Q: The target is a bacterial helix-turn-helix transcriptional regulator: MAKQPISDAAQTFGARVRTRRNELGKSQERLADDSGMHWTFIGQVERGQRNVSLHNILKIAEALGIDPGELVQGLKAPGDVGSGGVPTSAS

The starting minibinder is: SLEEKFEEQLKGGRKKRKALKKAKSEEEVRDIAKSYNEGVADSFKFLIKEGGANSPEVKRMLKELDKEEDEFNEEAEKILEKLEKEAKNQ

A model of the two together, with the target as the first chain:
Amino acid sequence: MAKQPISDAAQTFGARVRTRRNELGKSQERLADDSGMHWTFIGQVERGQRNVSLHNILKIAEALGIDPGELVQGLKAPGDVGSGGVPTSAS
Amino acid sequence: SLEEKFEEQLKGGRKKRKALKKAKSEEEVRDIAKSYNEGVADSFKFLIKEGGANSPEVKRMLKELDKEEDEFNEEAEKILEKLEKEAKNQ
Repeated sequence: MAKQPISDAAQTFGARVRTRRNELGKSQERLADDSGMHWTFIGQVERGQRNVSLHNILKIAEALGIDPGELVQGLKAPGDVGSGGVPTSAS
Repeated sequence: SLEEKFEEQLKGGRKKRKALKKAKSEEEVRDIAKSYNEGVADSFKFLIKEGGANSPEVKRMLKELDKEEDEFNEEAEKILEKLEKEAKNQ
């Protein structure tokens, strides 16, 4: 039972990450190590459950050995649901 | 056969999920998850190579493996959150 992705873009991005990772024969934990992320974050990304920052997109693409454009090409901005109301990009 | 390999992966995955629920540390969860996810990746490669990516049978099997992997990892995430909260309370 997969939870609902946060957007169509996140779902497609995650599917592309999963497909490329499987082509390389990498586990989620190996990809996390190679990209400098927690391994559960990679799983959440692949399920479309995270809004991935530009920096993390670049790290994931580097770990996958592909141009980040392959992960993001053709994606459209998430729906009209408000990212408004989130006050800051707090760390 | 393709079906036998597929069923062995599903059976092994169920055992890993049971072990996951008994894990007492982040290291144990990580070790179990690593073994499980490597098995899924290997099964993906085997099914595509031996059965062909366009086979309806292979497509069904891969879809089921994706579903199982997602369920496993969601459980692992919940268990890690529980262990993290318990560690902070100590």

A: All structures and binding outcomes here are computed predictions, not measurements.

Q: Tell me whether the binder mutation Lys45Thr affects binding to the target.

A: It seems to: predicted binding improves. The starting design has no reliable placement on the target, whereas this variant settles with Thr45, on helix 2, just grazing the target's Gly25. So faint a contact hardly explains the gain, though shedding a long, charged side chain may help. This variant becomes the baseline.

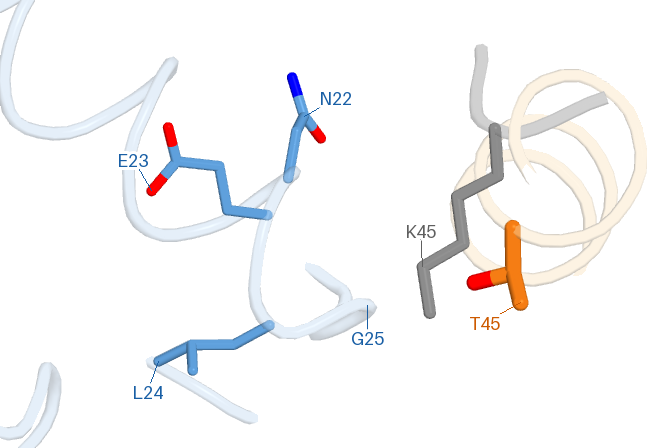
Lys45Thr near the target's Leu24 and Gly25, with the old side chain gray, the new one orange and target residues blue. Only one of the repeated predictions is pictured each time, with dashes for its possible hydrogen bonds; a bond that most other predictions lack is treated as absent in the text.

Q: Is Ala76Glu an upgrade or a downgrade?

A: A large predicted downgrade. Ala76, on helix 3, lightly touches the target's Trp39, and with glutamate the binder's placement becomes uncertain. A longer, charged side chain may fit poorly beside that aromatic ring. Ala76 stays.

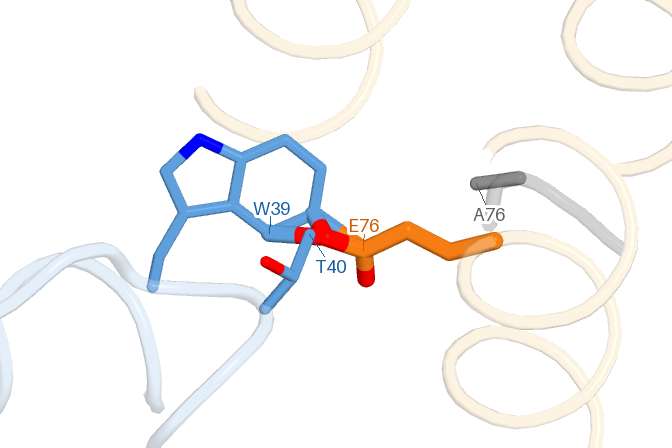
Ala76Glu beside the target's Trp39 and Thr40.

Q: Does Lys34Asn improve binding, or is it a liability?

A: It's predicted to be a serious liability. Lys34, on helix 2, rests against the target's Glu29, while the asparagine variant has no dependable binding mode. Lysine's reach and positive charge probably suit that acidic neighbor, and the baseline keeps it.

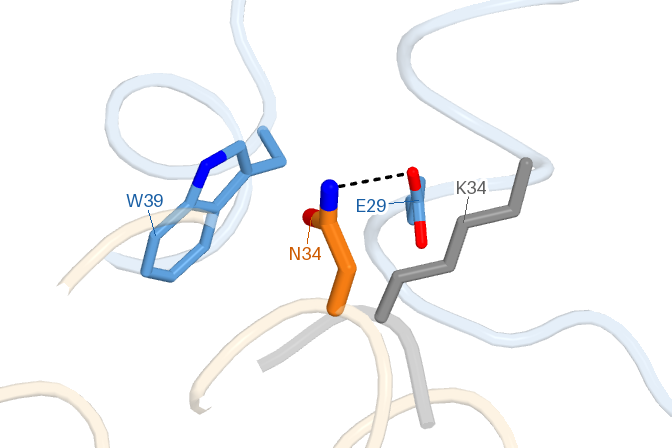
Lys34Asn with the target's Glu29 and Trp39.

Q: How does binding shift, if at all, with Lys16Leu, Ser35Thr, Glu38Asp and Phe44Gln together?

A: Predicted binding shifts sharply downward. In the baseline, Lys16 on helix 1 and Ser35 on helix 2 make no lasting target contact. Further along helix 2, Glu38 brushes the target's Ser27 and Phe44 lies against its Asn22. The variant has no clear placement. Losing phenylalanine's nonpolar surface could matter, but no single mutation can be blamed, and all are dropped.

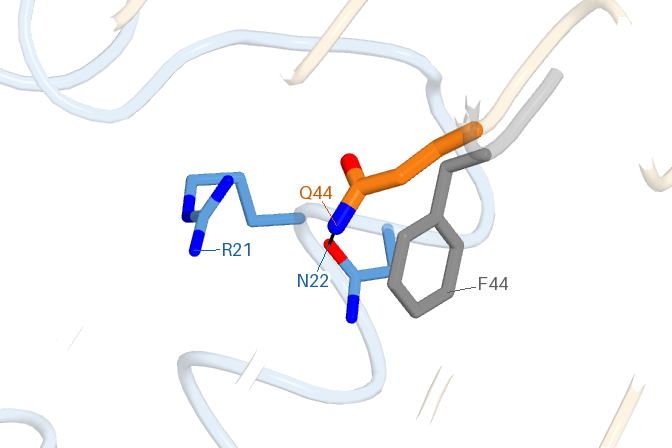
Phe44Gln near the target's Arg21 and Asn22.

Q: Does Ala76Phe reduce how well the binder holds onto the target?

A: Yes, the modelled hold is greatly reduced. Phenylalanine could in principle stack on the target's Trp39, which alanine only grazes, yet the binder no longer docks convincingly. Since an acidic and a nonpolar replacement both fare badly, size looks like the problem. Ala76 remains.

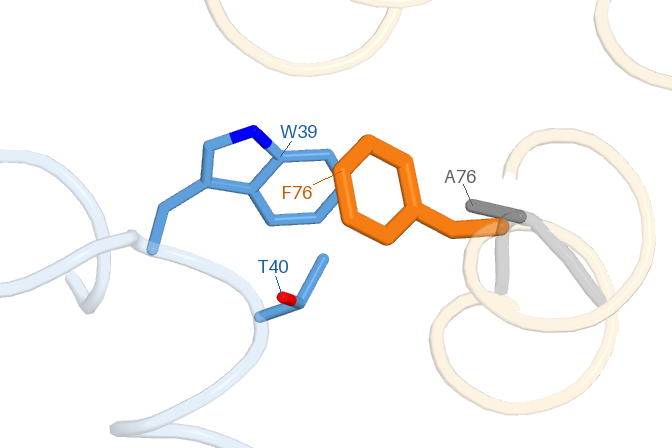
Ala76Phe, overlaid on the baseline's pose, with the target's Trp39 and Thr40.

Q: Does Glu77Arg represent an improvement?

A: No, a large predicted regression. Glu77, on helix 3, sits against the target's Thr40 and Gln44 and forms a salt bridge with its Arg47. Arginine presumably turns that attraction into repulsion, and no reliable complex emerges. Glu77 is kept.

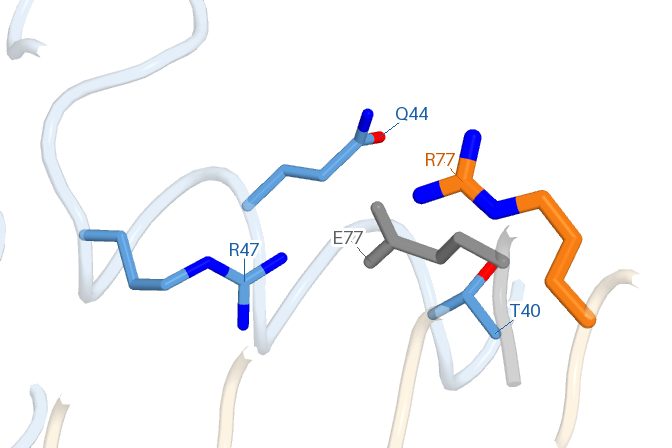
Glu77Arg with the target's Thr40, Gln44 and Arg47.

Q: Tell me whether Ala76Gln affects binding.

A: It seems to: predicted binding weakens. Alanine's light contact with the target's Trp39 again gives way to an uncertain placement. Neutral glutamine costs less than glutamate or phenylalanine, but each of these larger residues loses, suggesting there is little room here. The baseline is unchanged.

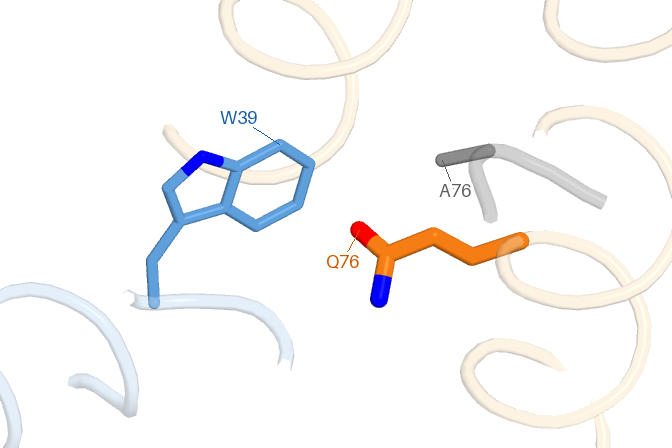
Ala76Gln beside the target's Trp39.

Q: Is Asn37His an upgrade or a downgrade?

A: A large predicted upgrade. Asn37, on helix 2, only skims the target's Ser27, Gln28, Glu29 and Trp39. Histidine hydrogen-bonds to Gln28 and presses against both Gln28 and Trp39. Its ring offers polar nitrogens and a flat face, which likely suits a site between an amide and an aromatic group.

The gain comes even though the binder's Arg30 loses its packing against the target's Trp39, and the binder's Glu74 loses packing against Arg47 and a hydrogen bond to Gln49 on the target. His37 joins the baseline.

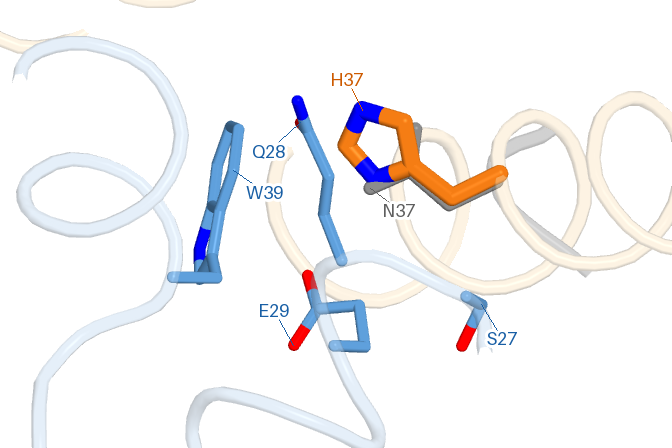
Asn37His among the target's Ser27, Gln28, Glu29 and Trp39.

Q: Does Glu77Lys improve binding, or is it a liability?

A: It's a major liability in the prediction. Glu77 now hydrogen-bonds to the target's Gln44, besides its packing and its salt bridge to Arg47. With lysine, the binder finds no settled position. As with arginine, a positive charge appears unwelcome beside the target's Arg47, so Glu77 stays.

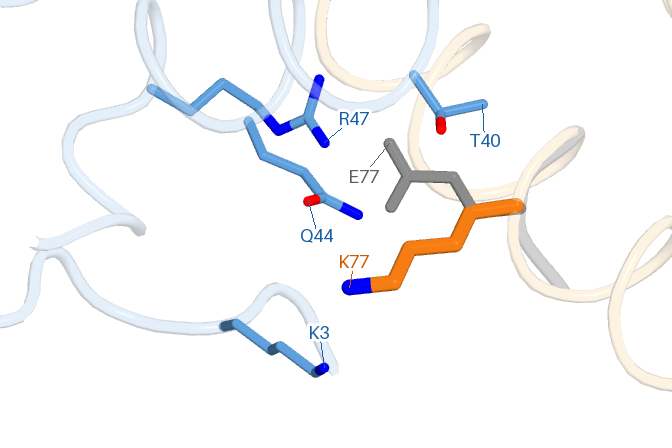
Glu77Lys, overlaid on the baseline's pose, with the target's Thr40, Gln44 and Arg47.

Q: How does binding shift, if at all, with Arg30Lys and Ala33Ser?

A: Computed binding shifts far downward. On helix 2, Arg30 grazes the target's Glu29, Asp33 and Trp39, and lysine loses the Asp33 contact. The binder's residue 33 rests on Trp39 as either alanine or serine. These small differences don't explain so large a drop. Serine is more polar and less helix-favoring than alanine, but its effect isn't isolated. Neither mutation is kept.

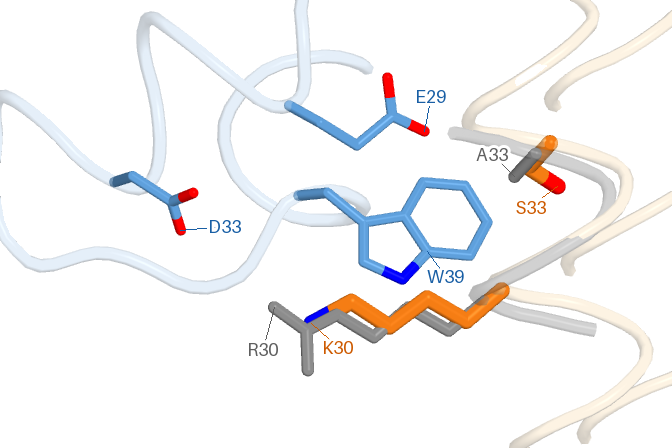
Arg30Lys and Ala33Ser with the target's Glu29, Asp33 and Trp39.

Q: Do Asp66Asn and Asn73Asp together reduce the binder's hold?

A: No, the predicted hold becomes firmer. Both lie on helix 3. Residue 66 gives up its salt bridge to the target's Arg18 but still lies against it. Residue 73 keeps its hydrogen bond to the target's Gln28 and gains a salt bridge to Arg47, so the negative charge may be better placed there. The binder's Arg30 and Glu74 also regain their packing against the target's Trp39 and Arg47, respectively. Both mutations enter the baseline.

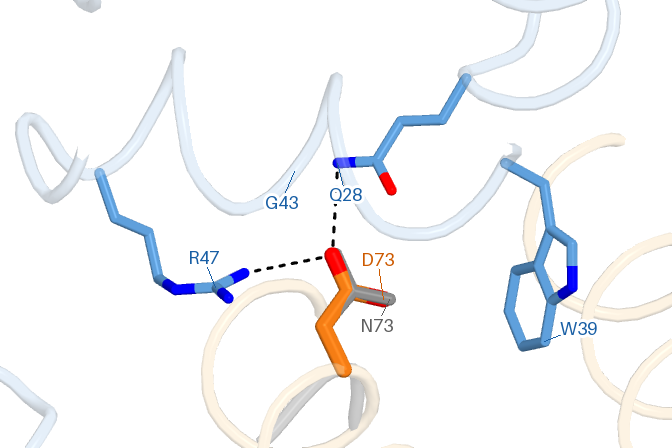
Asn73Asp with the target's Gln28, Trp39, Gly43 and Arg47.

Q: Does Glu74Asp represent an improvement?

A: No, a predicted regression. Glu74, on helix 3, lies along the target's Arg47, salt-bridges to it and hydrogen-bonds to its Gln49. Aspartate, with the same charge but one carbon fewer, apparently cannot reach them and merely brushes the target's Lys3. A new backbone hydrogen bond between the binder's Asn66 and the target's Arg18 doesn't compensate. Glu74 stays.

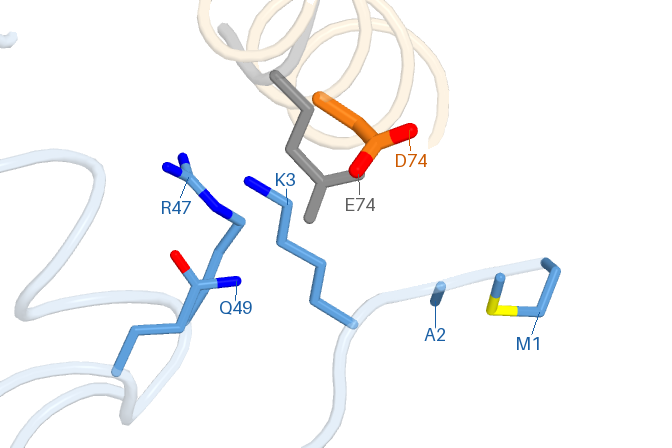
Glu74Asp with the target's Lys3, Arg47 and Gln49.

Q: Tell me whether Asn66Asp affects binding.

A: It seems to: modelled binding weakens. Either residue rests against the target's Arg18, and aspartate even restores the salt bridge, so the contacts don't account for the loss. This trial does isolate position 66: with Asp73 in the binder, the neutral amide is favored. Asn66 is retained.

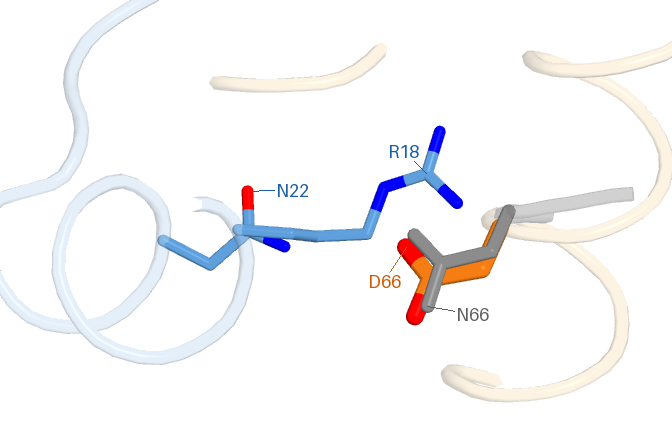
Asn66Asp near the target's Arg18 and Asn22.

Q: Is Asp73Pro with Glu77Arg an upgrade or a downgrade?

A: A steep predicted downgrade. Both original residues salt-bridge to the target's Arg47, while Asp73 hydrogen-bonds to its Gln28 and Glu77 to its Gln44. The variant has no trustworthy docking position. Proline may distort helix 3, but Glu77Arg is harmful alone in an earlier trial, so proline's share is unclear. The baseline stands.

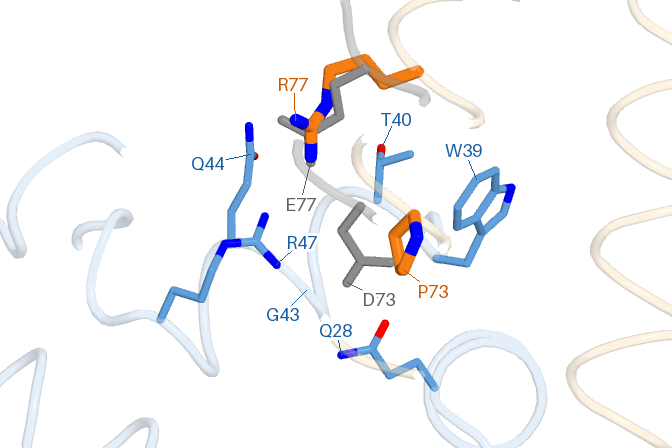
Asp73Pro and Glu77Arg with the target's Gln28, Gln44 and Arg47.

Q: Does Glu69Asp improve binding, or is it a liability?

A: It's a severe predicted liability. Glu69, on helix 3, forms salt bridges with the target's Arg18 and Arg21, despite lying near its like-charged Glu46. Aspartate loses those bridges and hydrogen-bonds to the target's Gln28 instead of resting against it. The binder's Glu74 also loses its packing and salt bridge with the target's Arg47. Reach again seems to matter, and Glu69 stays.

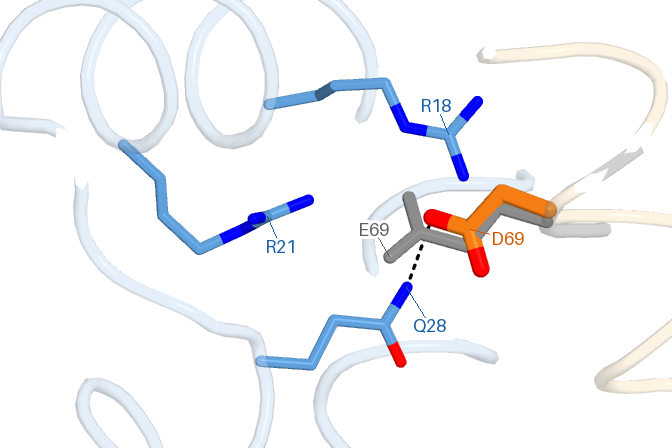
Glu69Asp with the target's Arg18, Arg21 and Gln28.

Q: How does binding shift, if at all, with Arg30Glu?

A: It shifts upward in the prediction. Arginine leans on the target's Trp39, whereas glutamate hydrogen-bonds to both His38 and Trp39, suggesting that this patch suits a hydrogen-bond acceptor. Elsewhere, the binder's Asn66 gains a hydrogen bond to the target's Asn22. The binder's Asp73 comes to rest against Trp39, while its Val29 and Leu80 stop doing so. Glu30 is carried forward.

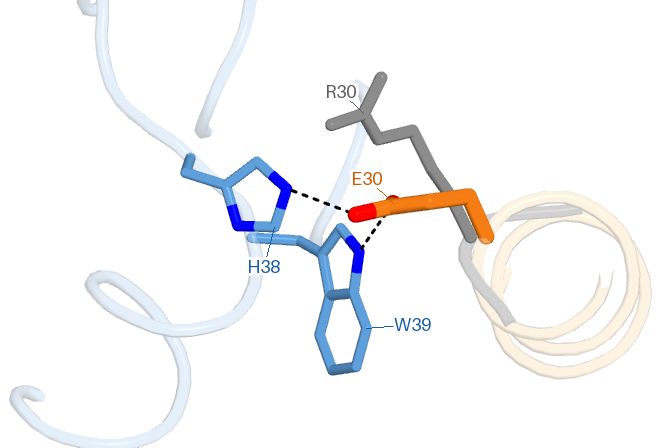
Arg30Glu beside the target's His38 and Trp39.

Q: Do Glu77Phe and Leu80Tyr reduce how well the binder holds on?

A: Yes, the expected hold is much reduced. Phe77 still lies against the target's Thr40 and Gln44 but cannot hydrogen-bond to Gln44 or salt-bridge to Arg47. Also on helix 3, Tyr80 meets the target's His38, where leucine only skims Trp39 and Thr40. The binder's Asp73 loses its packing against Trp39. Losing glutamate is a plausible cause, given the other trials at 77, though tyrosine may contribute. Both are discarded.

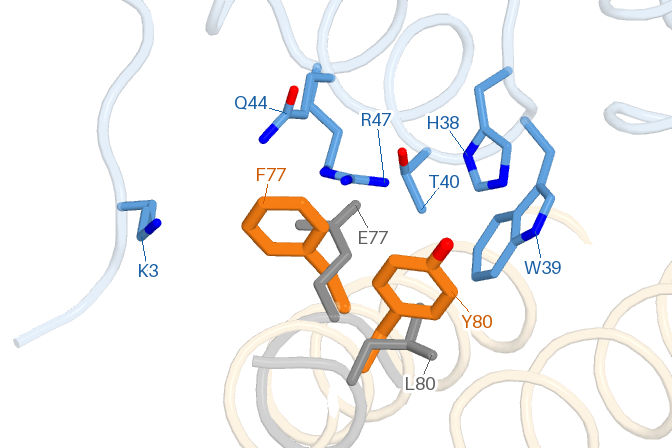
Glu77Phe and Leu80Tyr with the target's His38, Trp39, Thr40, Gln44 and Arg47.

Q: Do Glu4Lys, Val40His, Phe44Val and Thr45Tyr together represent an improvement?

A: Yes, a predicted improvement. Residue 4, on helix 1, has no lasting target contact either way. On helix 2, His40 just reaches the target's Arg21 and Asn22, where valine makes no consistent contact, and Val44 rests on Asn22 as phenylalanine does. Tyr45 lies across the target's Leu24 and Gly25, extending threonine's faint touch on Gly25.

The binder's Ala41 also gains packing against the target's Lys26, and the binder's Ile48 against Asn22 and Glu23. This end of helix 2 may fit more snugly, but no single mutation can take the credit. All join the baseline.

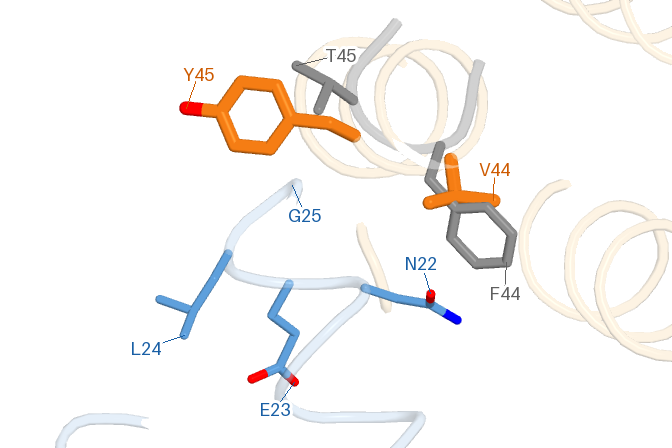
Phe44Val and Thr45Tyr with the target's Asn22, Glu23, Leu24 and Gly25.

Q: Tell me whether Lys78Asp affects binding.

A: It doesn't appear to: predicted binding is about the same. Neither residue at this helix 3 position keeps contact with the target, which probably explains why a charge reversal is tolerated right beside the binder's sensitive Glu77. The baseline keeps Lys78.

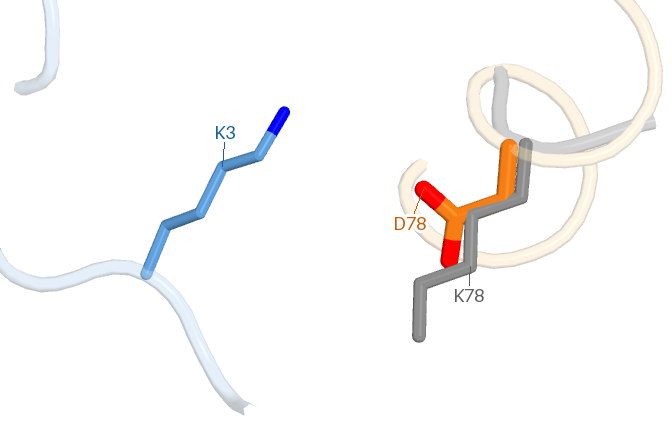
Lys78Asp with the target's Lys3.

Q: Which design comes out best overall?

A: The one carrying Glu4Lys, Arg30Glu, Asn37His, Val40His, Phe44Val, Lys45Tyr (by way of threonine), Asp66Asn and Asn73Asp. Its predicted binding is far better than the starting design's, and its interface is modelled with confidence.

Its sequence is: SLEKKFEEQLKGGRKKRKALKKAKSEEEVEDIAKSYHEGHADSVYFLIKEGGANSPEVKRMLKELNKEEDEFDEEAEKILEKLEKEAKNQ

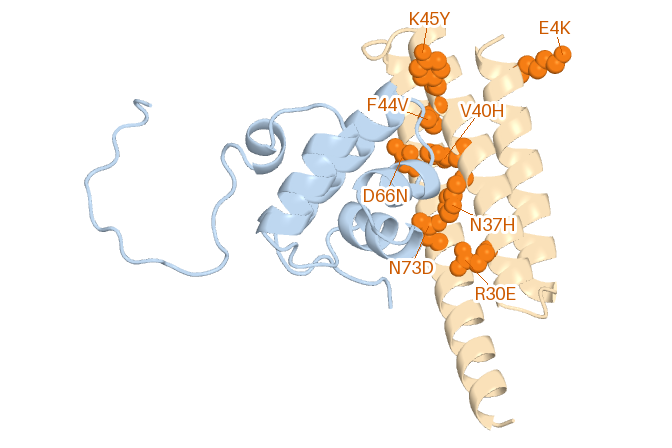
The whole final complex, with the target pale blue, the binder pale orange and side chains that differ from the start as orange spheres.

Q: What does this target want from a binder?

A: The predictions favor an acidic face on helix 3 opposite the target's arginines. The binder's Glu69 pairs with Arg18 and Arg21, its Asp70 with Arg18, and its Asp73, Glu74 and Glu77 with Arg47. Positions 69 and 74 do better with glutamate's reach. More acid isn't always better, since position 66 prefers asparagine, which ends up hydrogen-bonded to the target's Asn22.

Around the target's Trp39, they favor the binder's His37, which also engages the target's Gln28, along with a hydrogen-bonding Glu30 and a small Ala76. The binder's Ala33 lies against that tryptophan too, and its Lys34 is preferred beside the target's Glu29. Further along helix 2, Ala41, Val44, Tyr45 and Ile48 lay a largely nonpolar surface over the target's stretch from Asn22 to Ser27, though their individual contributions aren't separated.

The predictions disfavor a positive charge at binder position 77, larger side chains at 76, aspartate at 69 or 74, and asparagine at 34. Serine at 33, proline at 73 and phenylalanine at 77 are also suspect, but each appears only alongside another mutation.